# Nanobody substitutions against a DUF7674 family protein from Lactococcus taiwanensis

Target sequence: MINYDNANYVLINKFPKMREIYLEDEDYYEDLPYLFYESEFTPYIMKLIDTNSITQLKEVFEFIEKLLEMGDERLRTLVGVSVVESLFFENKFMENFEELSKLMGKHTLMEFHQCTDFKNRIENEQKK

Starting nanobody (VHH) sequence: EVQLVESGGGLVQAGGSLRLSCVASGISYSLFNMAWYRQPPGNERDWVATILSDVKFYADSVKGRFTVSRDNAKNTLYLQMNSLEPEDTATYYCWDIVRNIWGQGTLVTVSS

Structure prediction before any mutation:
Amino acid sequence: MINYDNANYVLINKFPKMREIYLEDEDYYEDLPYLFYESEFTPYIMKLIDTNSITQLKEVFEFIEKLLEMGDERLRTLVGVSVVESLFFENKFMENFEELSKLMGKHTLMEFHQCTDFKNRIENEQKK
Amino acid sequence: EVQLVESGGGLVQAGGSLRLSCVASGISYSLFNMAWYRQPPGNERDWVATILSDVKFYADSVKGRFTVSRDNAKNTLYLQMNSLEPEDTATYYCWDIVRNIWGQGTLVTVSS
């Protein structure tokens, strides 16, 4: 079962590097999945982009797709805010989006679509 | 510098069809992550369709009637519009999401 309450557990069981980081300060992260995902998982993804680590990026985006497809509403919100939206506003991520989007499933692409539409609405309002 | 140029707009009767094109000018250009928006006369710009990689998304008002597609060999994005209604009257724009580049638009007028 994948849900918000076990979000940190699911992440650290999948990625040994995330487990290493989590166990170094377990009390800090235990009840703060937004913090753990945004401050540790998203930068981990950015590091994989920097090193052109395609195999690991495939695993990451398969994992993200699984969370979005099979997780509860709170988990989807967590992933949408702390991972997808955070990546969307990283210039280096967007510079690579064409290639990275080939690794994404439809649920992940839906989240990015929502970010693109949101950006467009904000930019139109600011022109007024 | 890359420019997007829409074409294919015009006057059509309700129930008719049009195919809009969006061509990237200049050097070979990827249309991998693109969207169509439209601006009805006197109104705000509305989202119509998005293509991200192989996945297509449509506004509820056009779902089943409009199809977005791309032909990378021709460096062209398409919007096939079927069963047109007067409410589809608008200036249609293509948008390169990653590069944040808009075309200048092509006018579609659907008469009753």

The site was a helical face of the target, with hydrophobic residues such as Phe97, Leu109 and Met110 alongside the polar Glu98, His113, Thr116, Asp117 and Asn120. The binder met it with all three CDR loops and several framework residues.

All structures and binding outcomes here were predicted by computation, and none was measured. Numbering is sequential along each chain and follows no antibody scheme. Each variant was made by substitution in the working design, the best binder predicted up to that point, and was compared with it.

## I97V

Binder Ile97, in CDR3, packed against target Thr116. Shortening it to valine seemed to enhance predicted affinity, and the variant became the working design. Val97 kept the contact, and framework Tyr37 gained a hydrogen bond to target Asn120. Losing a methyl group may have let the binder settle better against the helix.

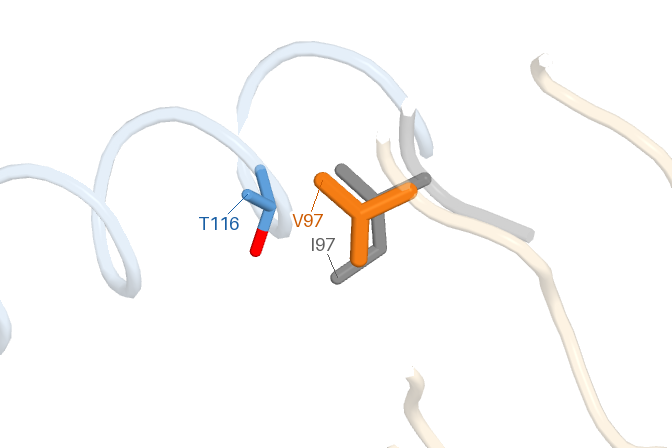
I97V near target Thr116, with the old side chain in gray, the new one in orange and target residues in blue. Only one of the repeated predictions is pictured each time, with dashes for its possible hydrogen bonds; the description keeps to bonds found in a majority of the models.

## N33F+S53N

Binder Asn33 (CDR1) lay against target Phe97, and Ser53 (CDR2) against target Ser101. N33F+S53N gave what was likely a better binder in the model, and both substitutions were carried forward.

Phe33 packed on target Phe97 and Thr116, Asn53 hydrogen-bonded to Ser101, and neighboring binder residues traded some contacts for packing on Phe97. An aromatic ring plausibly suited this hydrophobic spot better than an amide, but the two substitutions' contributions could not be separated.

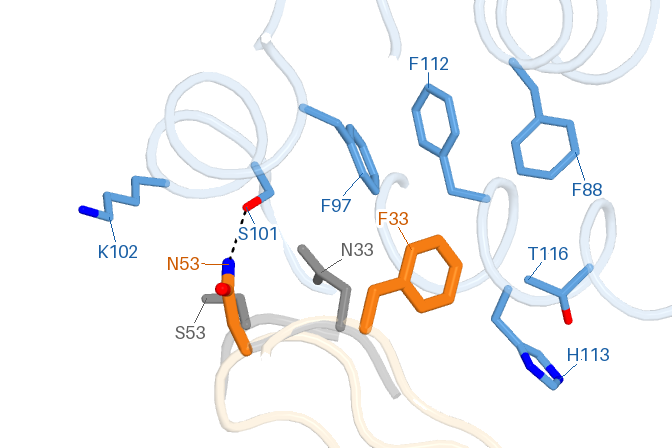
N33F+S53N with target Phe88, Phe97, Ser101 and Thr116.

## F33W

Binder Phe33 rested on target Phe97 and Thr116. According to the model, replacing it with tryptophan likely diminished binding, and phenylalanine stayed. The larger ring additionally reached target Phe88, Met94 and Phe112, so the contacts did not explain the loss.

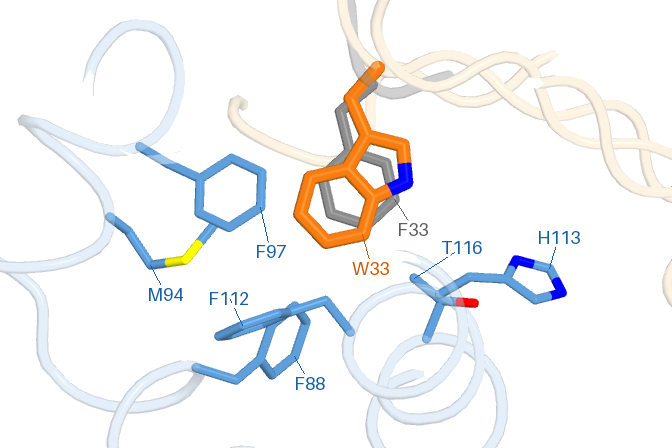
F33W among target Phe88, Met94, Phe97, Phe112 and Thr116.

## V55L

Binder Val55, in CDR2, packed on target Leu109. V55L appeared to lower predicted affinity and was not kept. Leucine touched the same residue, while the hydrogen bond from binder Asn53 to target Ser101 disappeared. In this background, the longer side chain may have shifted the loop without gaining a partner.

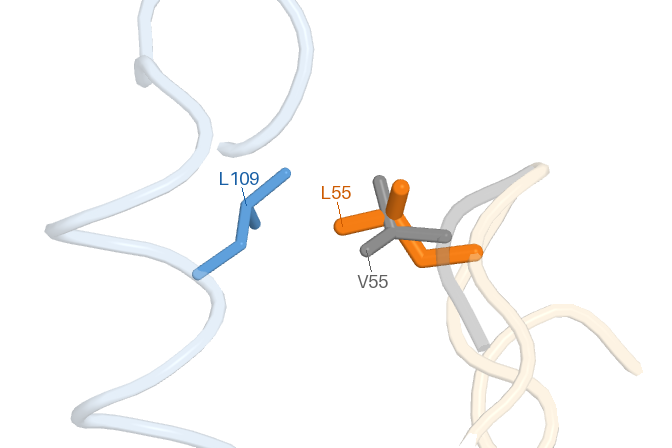
V55L beside target Leu109.

## F32Y+V97I

Binder Phe32 (CDR1) packed on target Phe97 and Glu98. Binder Val97 touched target Phe88 and Thr116, and its backbone hydrogen-bonded to Lys119. The double variant was predicted to be a far poorer binder than the working design and was dropped.

Tyr32 added a hydrogen bond to the target Glu98 backbone, but Ile97 lacked the bond to Lys119. This agreed with the earlier preference for valine, although the tyrosine may also have contributed.

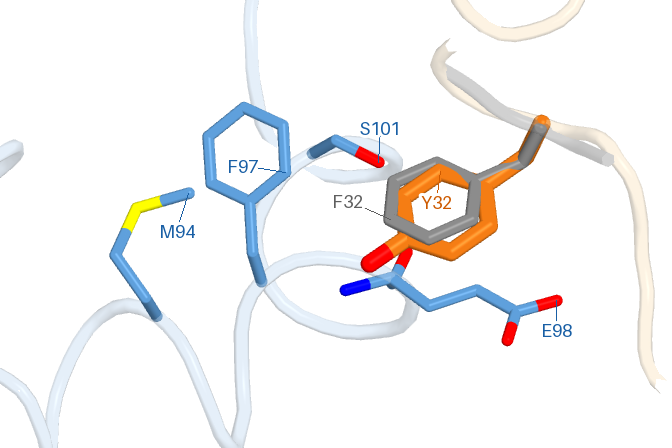
F32Y near target Phe97 and Glu98.

## F33L+W95D+V97H+N100K

Binder Phe33 and Val97 both contacted target Thr116. In CDR3, Trp95 lay across target Thr116, Lys119 and Asn120, while Asn100 touched Lys119 and hydrogen-bonded to Glu123. The model indicated that these substitutions likely weakened binding greatly, and none was retained.

No reliable binding geometry emerged. Removing two aromatic rings and placing a lysine near target Lys119 were both plausible causes.

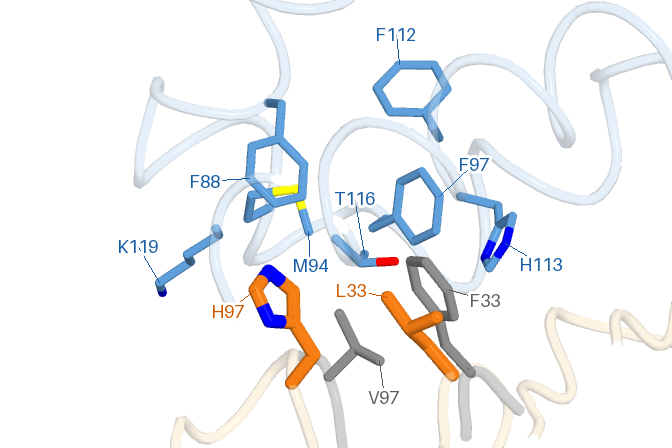
V97H and F33L with target Phe88, Phe97, Thr116 and Lys119.

## S30T+F32Y+F33L+V97M

In CDR1, Ser30 hydrogen-bonded to target Glu98, and Phe32 and Phe33 packed on target Phe97. Binder Val97 touched target Phe88 and Thr116. The combination seemed to reduce predicted affinity sharply and was discarded.

The model could not place this variant with confidence. Like the preceding one, it removed the ring at binder position 33 and enlarged position 97, though neither change was isolated.

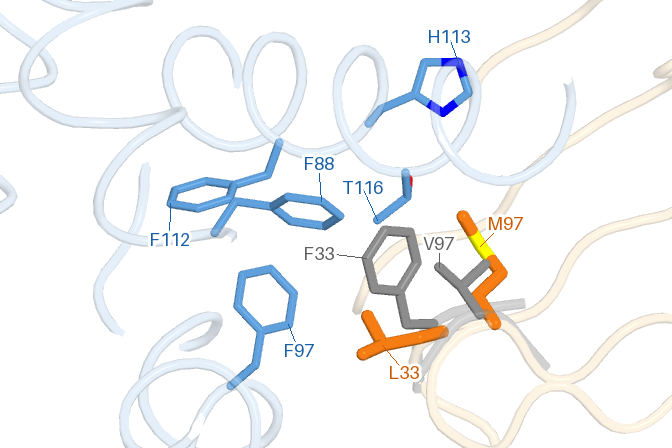
F33L and V97M with target Phe88, Phe97 and Thr116.

## R99K

Binder Arg99, in CDR3, had no consistent contact with the target. R99K yielded a much poorer predicted binder, and arginine stayed. Lysine preserved the charge and made no consistent contact either, so the interface offered no explanation. Arginine may have helped shape the loop.

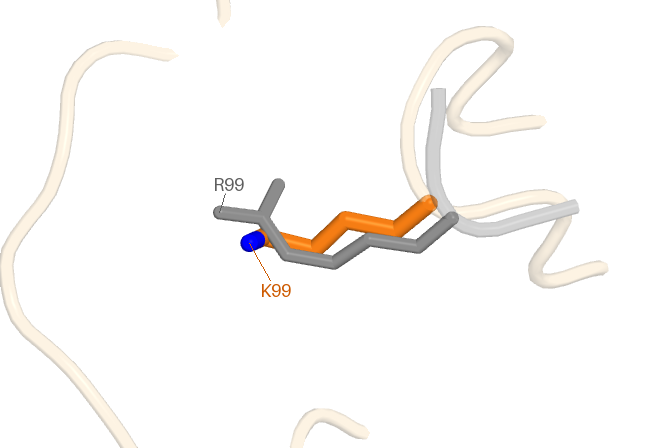
R99K, with no target residue close enough to be drawn.

## L52K

Binder Leu52, in CDR2, packed on target Phe97 and Leu109. Going by the model, L52K likely impaired binding severely, and it was rejected. The complex had no dependable pose, probably because a charged amine is costly to bury between hydrophobic side chains.

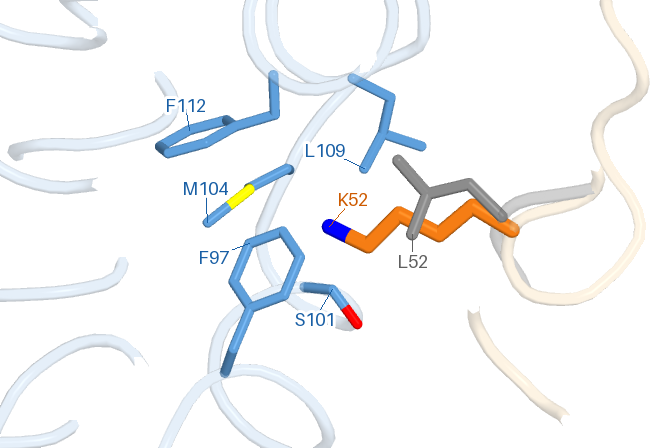
L52K laid onto the earlier design's pose, near target Phe97 and Leu109.

## S28N+S30N+F32P+F33W

All of these positions lay in CDR1. Ser28 had no persistent target contact, Ser30 hydrogen-bonded to target Glu98, Phe32 touched Phe97 and Glu98, and Phe33 touched Phe97 and Thr116. The set appeared to raise predicted affinity and became the working design.

Asn28 stayed clear of the target, Asn30 kept the hydrogen bond, and Pro32 packed on Glu98 only. Trp33 reached target Phe88, Met94 and Phe112, as it had before. Binder Val98 gained packing on target Phe97, while binder Thr50 lost its hydrogen bond to His113. Because F33W alone had been unfavorable, the gain presumably depended on the accompanying substitutions, perhaps through proline stiffening the loop.

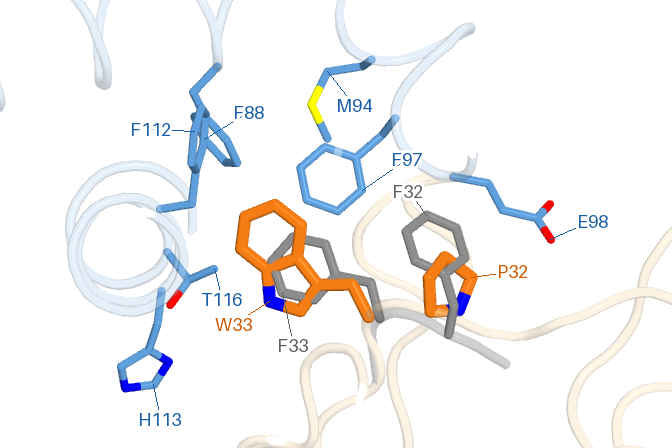
F33W and F32P with target Phe88, Met94, Phe97, Glu98 and Phe112.

## P32R+T50V

Binder Pro32 packed on target Glu98, and Thr50 (CDR2) on target His113. The pair made for a far weaker binder in the prediction and was not adopted.

Both contacts persisted, but Arg32 sat near target Lys102 and binder Asp46 near target Asp117, pairing like charges. Binder Tyr37 also lost its hydrogen bond to Asn120, and Asn100 its packing on Lys119. Repulsion was a plausible cause, though removal of the proline or the threonine hydroxyl could also have mattered.

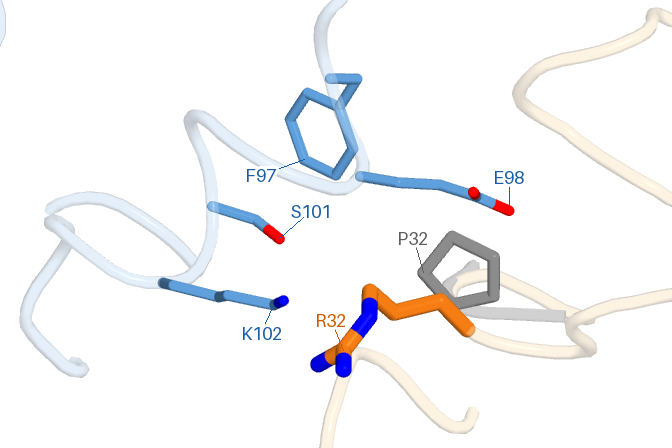
P32R near target Glu98 and Lys102.

## N30K+P32W+L52W+W95E

Binder Asn30 and Pro32 contacted target Glu98, Leu52 touched Phe97 and Leu109, and Trp95 covered Thr116, Lys119 and Asn120. By the model's account, this variant likely lost much of its binding, and it was set aside.

Its placement on the target was uncertain. The new tryptophans may have crowded the site, while glutamate could not supply the broad packing surface of Trp95.

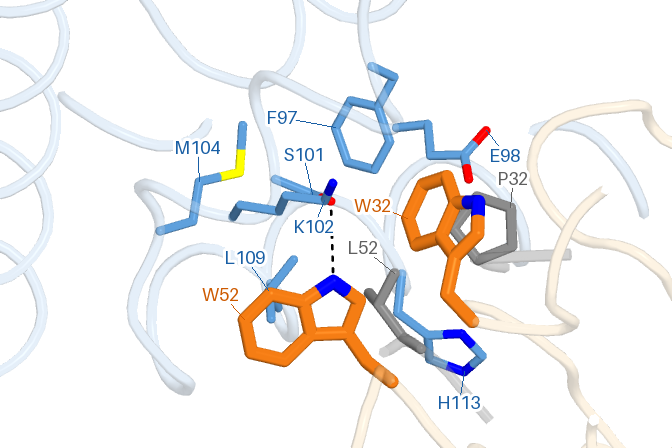
L52W and P32W with target Phe97, Glu98 and Leu109.

## L52Y+V97P+V98L+N100Y

Binder Leu52 and Val98 both packed on target Phe97, binder Val97 touched Thr116, and Asn100 contacted Lys119 and Glu123. Together, the substitutions seemed to cut predicted affinity steeply, and the working design was unchanged.

No credible complex was obtained. Proline may have distorted CDR3, or the larger side chains may not have fitted.

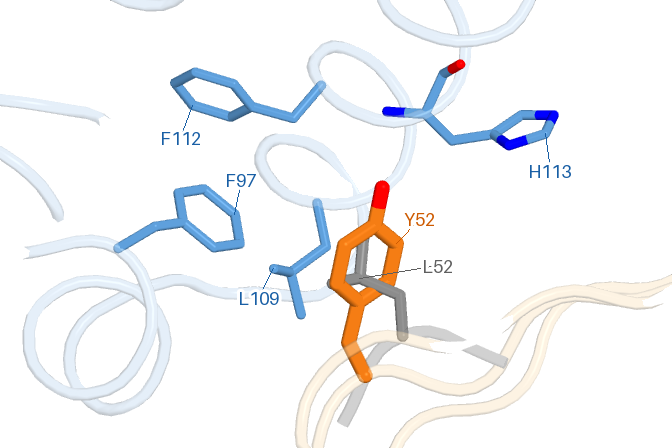
L52Y with target Phe97, Leu109, Phe112 and His113.

## N53R

Binder Asn53 hydrogen-bonded to target Ser101, including its backbone. N53R gave a binder predicted to be about on par with the working design, and asparagine was retained. Arg53 packed on Ser101 and bonded to the backbone of target Ser101 and Met104, suggesting that either hydrogen-bond donor could serve here.

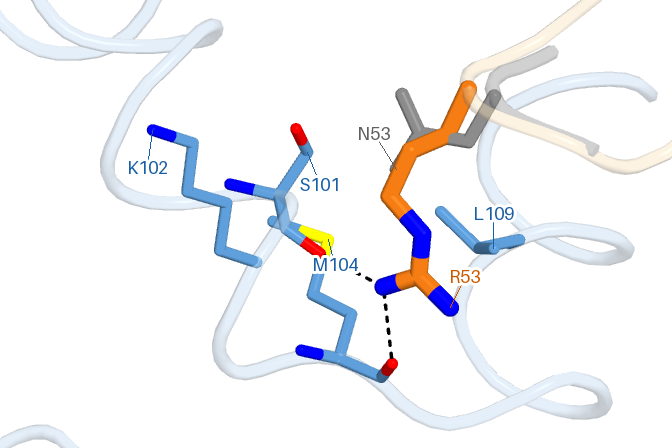
N53R near target Ser101 and Met104.

## W33M

Binder Trp33 contacted target Phe88, Met94, Phe97, Phe112 and Thr116. The model suggested that W33M likely diminished binding substantially, and it was not carried forward.

Met33 kept these partners except Phe112. Binder Leu52 lost target Phe97, and several other contacts rearranged. A flexible chain probably filled this aromatic pocket less well than a rigid ring.

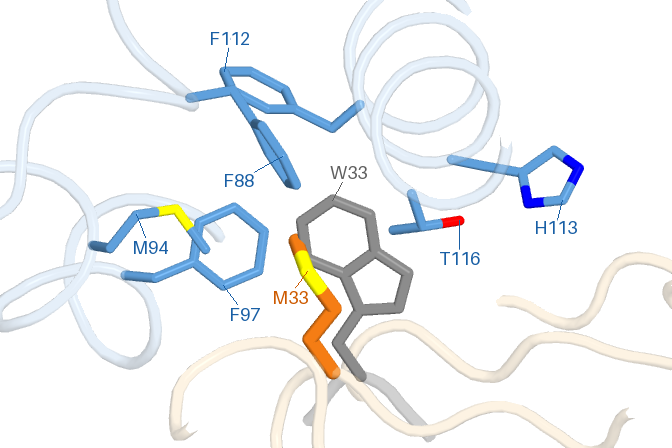
W33M among target Phe88, Met94, Phe97, Phe112 and Thr116.

## L52I

Binder Leu52 lay against target Phe97 and Leu109. L52I seemed to leave predicted affinity intact, and leucine stayed. Isoleucine kept both partners and added target His113. Elsewhere, binder Thr50 regained its hydrogen bond to His113, and Asn53 lost its bond to the Ser101 backbone. Similar size and hydrophobicity probably accounted for the tolerance.

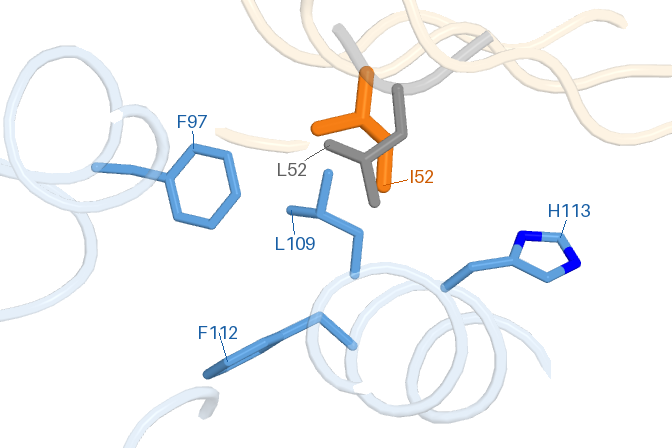
L52I with target Phe97, Leu109 and His113.

## W33F+V55L

Binder Trp33 occupied the pocket around target Phe88, Phe97 and Phe112, while Val55 only grazed target Lys106 and Leu109. W33F+V55L produced a better predicted binder and became the working design.

Phe33 gave up target Met94 and added His113, and Leu55 packed on both Lys106 and Leu109. Framework Arg45 gained hydrogen bonds to target Asn120 and Asn124, and Tyr37 switched its bond from Asn120 to Asp117. Binder Asn53 lost its bond to the Ser101 backbone. V55L had been unfavorable earlier, so the altered CDR1 may have seated the binder in a way that suited leucine. Neither substitution was tested alone in this background.

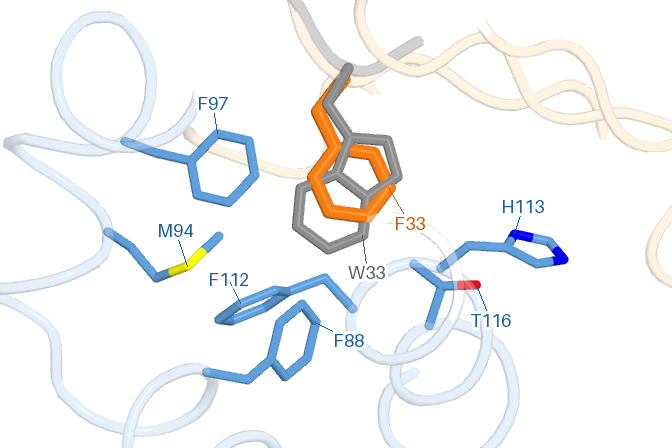
W33F among target Phe88, Met94, Phe97, Phe112 and His113.

## V97W

Binder Val97 packed on target Phe88 and Thr116. In the model, V97W likely weakened binding drastically, and valine stayed. The variant had no well-defined pose. Tryptophan was probably too bulky for a position where even isoleucine had fared worse than valine.

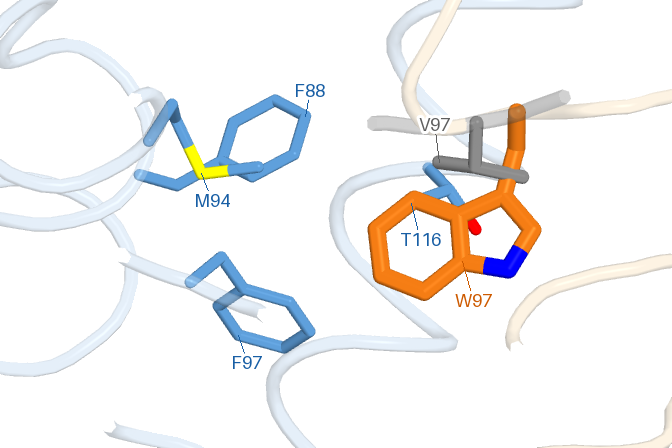
V97W with target Phe88, Met94, Phe97 and Thr116.

## Final design and interface preferences

The best design carried S28N+S30N+F32P+N33F+S53N+V55L+I97V. It was predicted to bind far better than the starting nanobody, with a confidently modelled interface.

Final sequence: EVQLVESGGGLVQAGGSLRLSCVASGINYNLPFMAWYRQPPGNERDWVATILNDLKFYADSVKGRFTVSRDNAKNTLYLQMNSLEPEDTATYYCWDVVRNIWGQGTLVTVSS

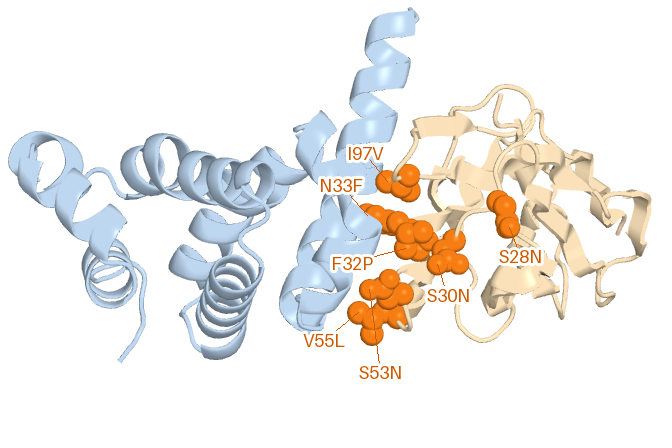
The whole final complex, with the target in pale blue, the binder in pale orange and side chains that differ from the start as orange spheres.

The predictions favored a hydrophobic center with closely matched side-chain sizes. Binder position 33 needed an aromatic ring against target Phe88, Phe97 and Phe112, with phenylalanine preferred to tryptophan in the one direct comparison. Position 97 favored a compact valine by target Thr116, and position 52 took leucine or isoleucine between Phe97 and Leu109. The value of Leu55 depended on its background. Binder Trp47, Phe57, Trp95 and Val98 supplied further packing, though none was varied alone.

Around this center, the favored design placed hydrogen-bonding side chains: binder Asn30 to target Glu98, Asn53 to Ser101, Thr50 to His113, Tyr37 to Asp117, Arg45 to Asn120 and Asn124, and Asn100 to Glu123. Arginine served about equally well at position 53.

The predictions argued against lysine at binder position 52, methionine at 33, extra bulk at 97 and lysine in place of Arg99. Less directly, they disfavored acidic replacements for Trp95 and a positive charge near target Lys102. Additional contacts alone did not reliably improve predicted binding.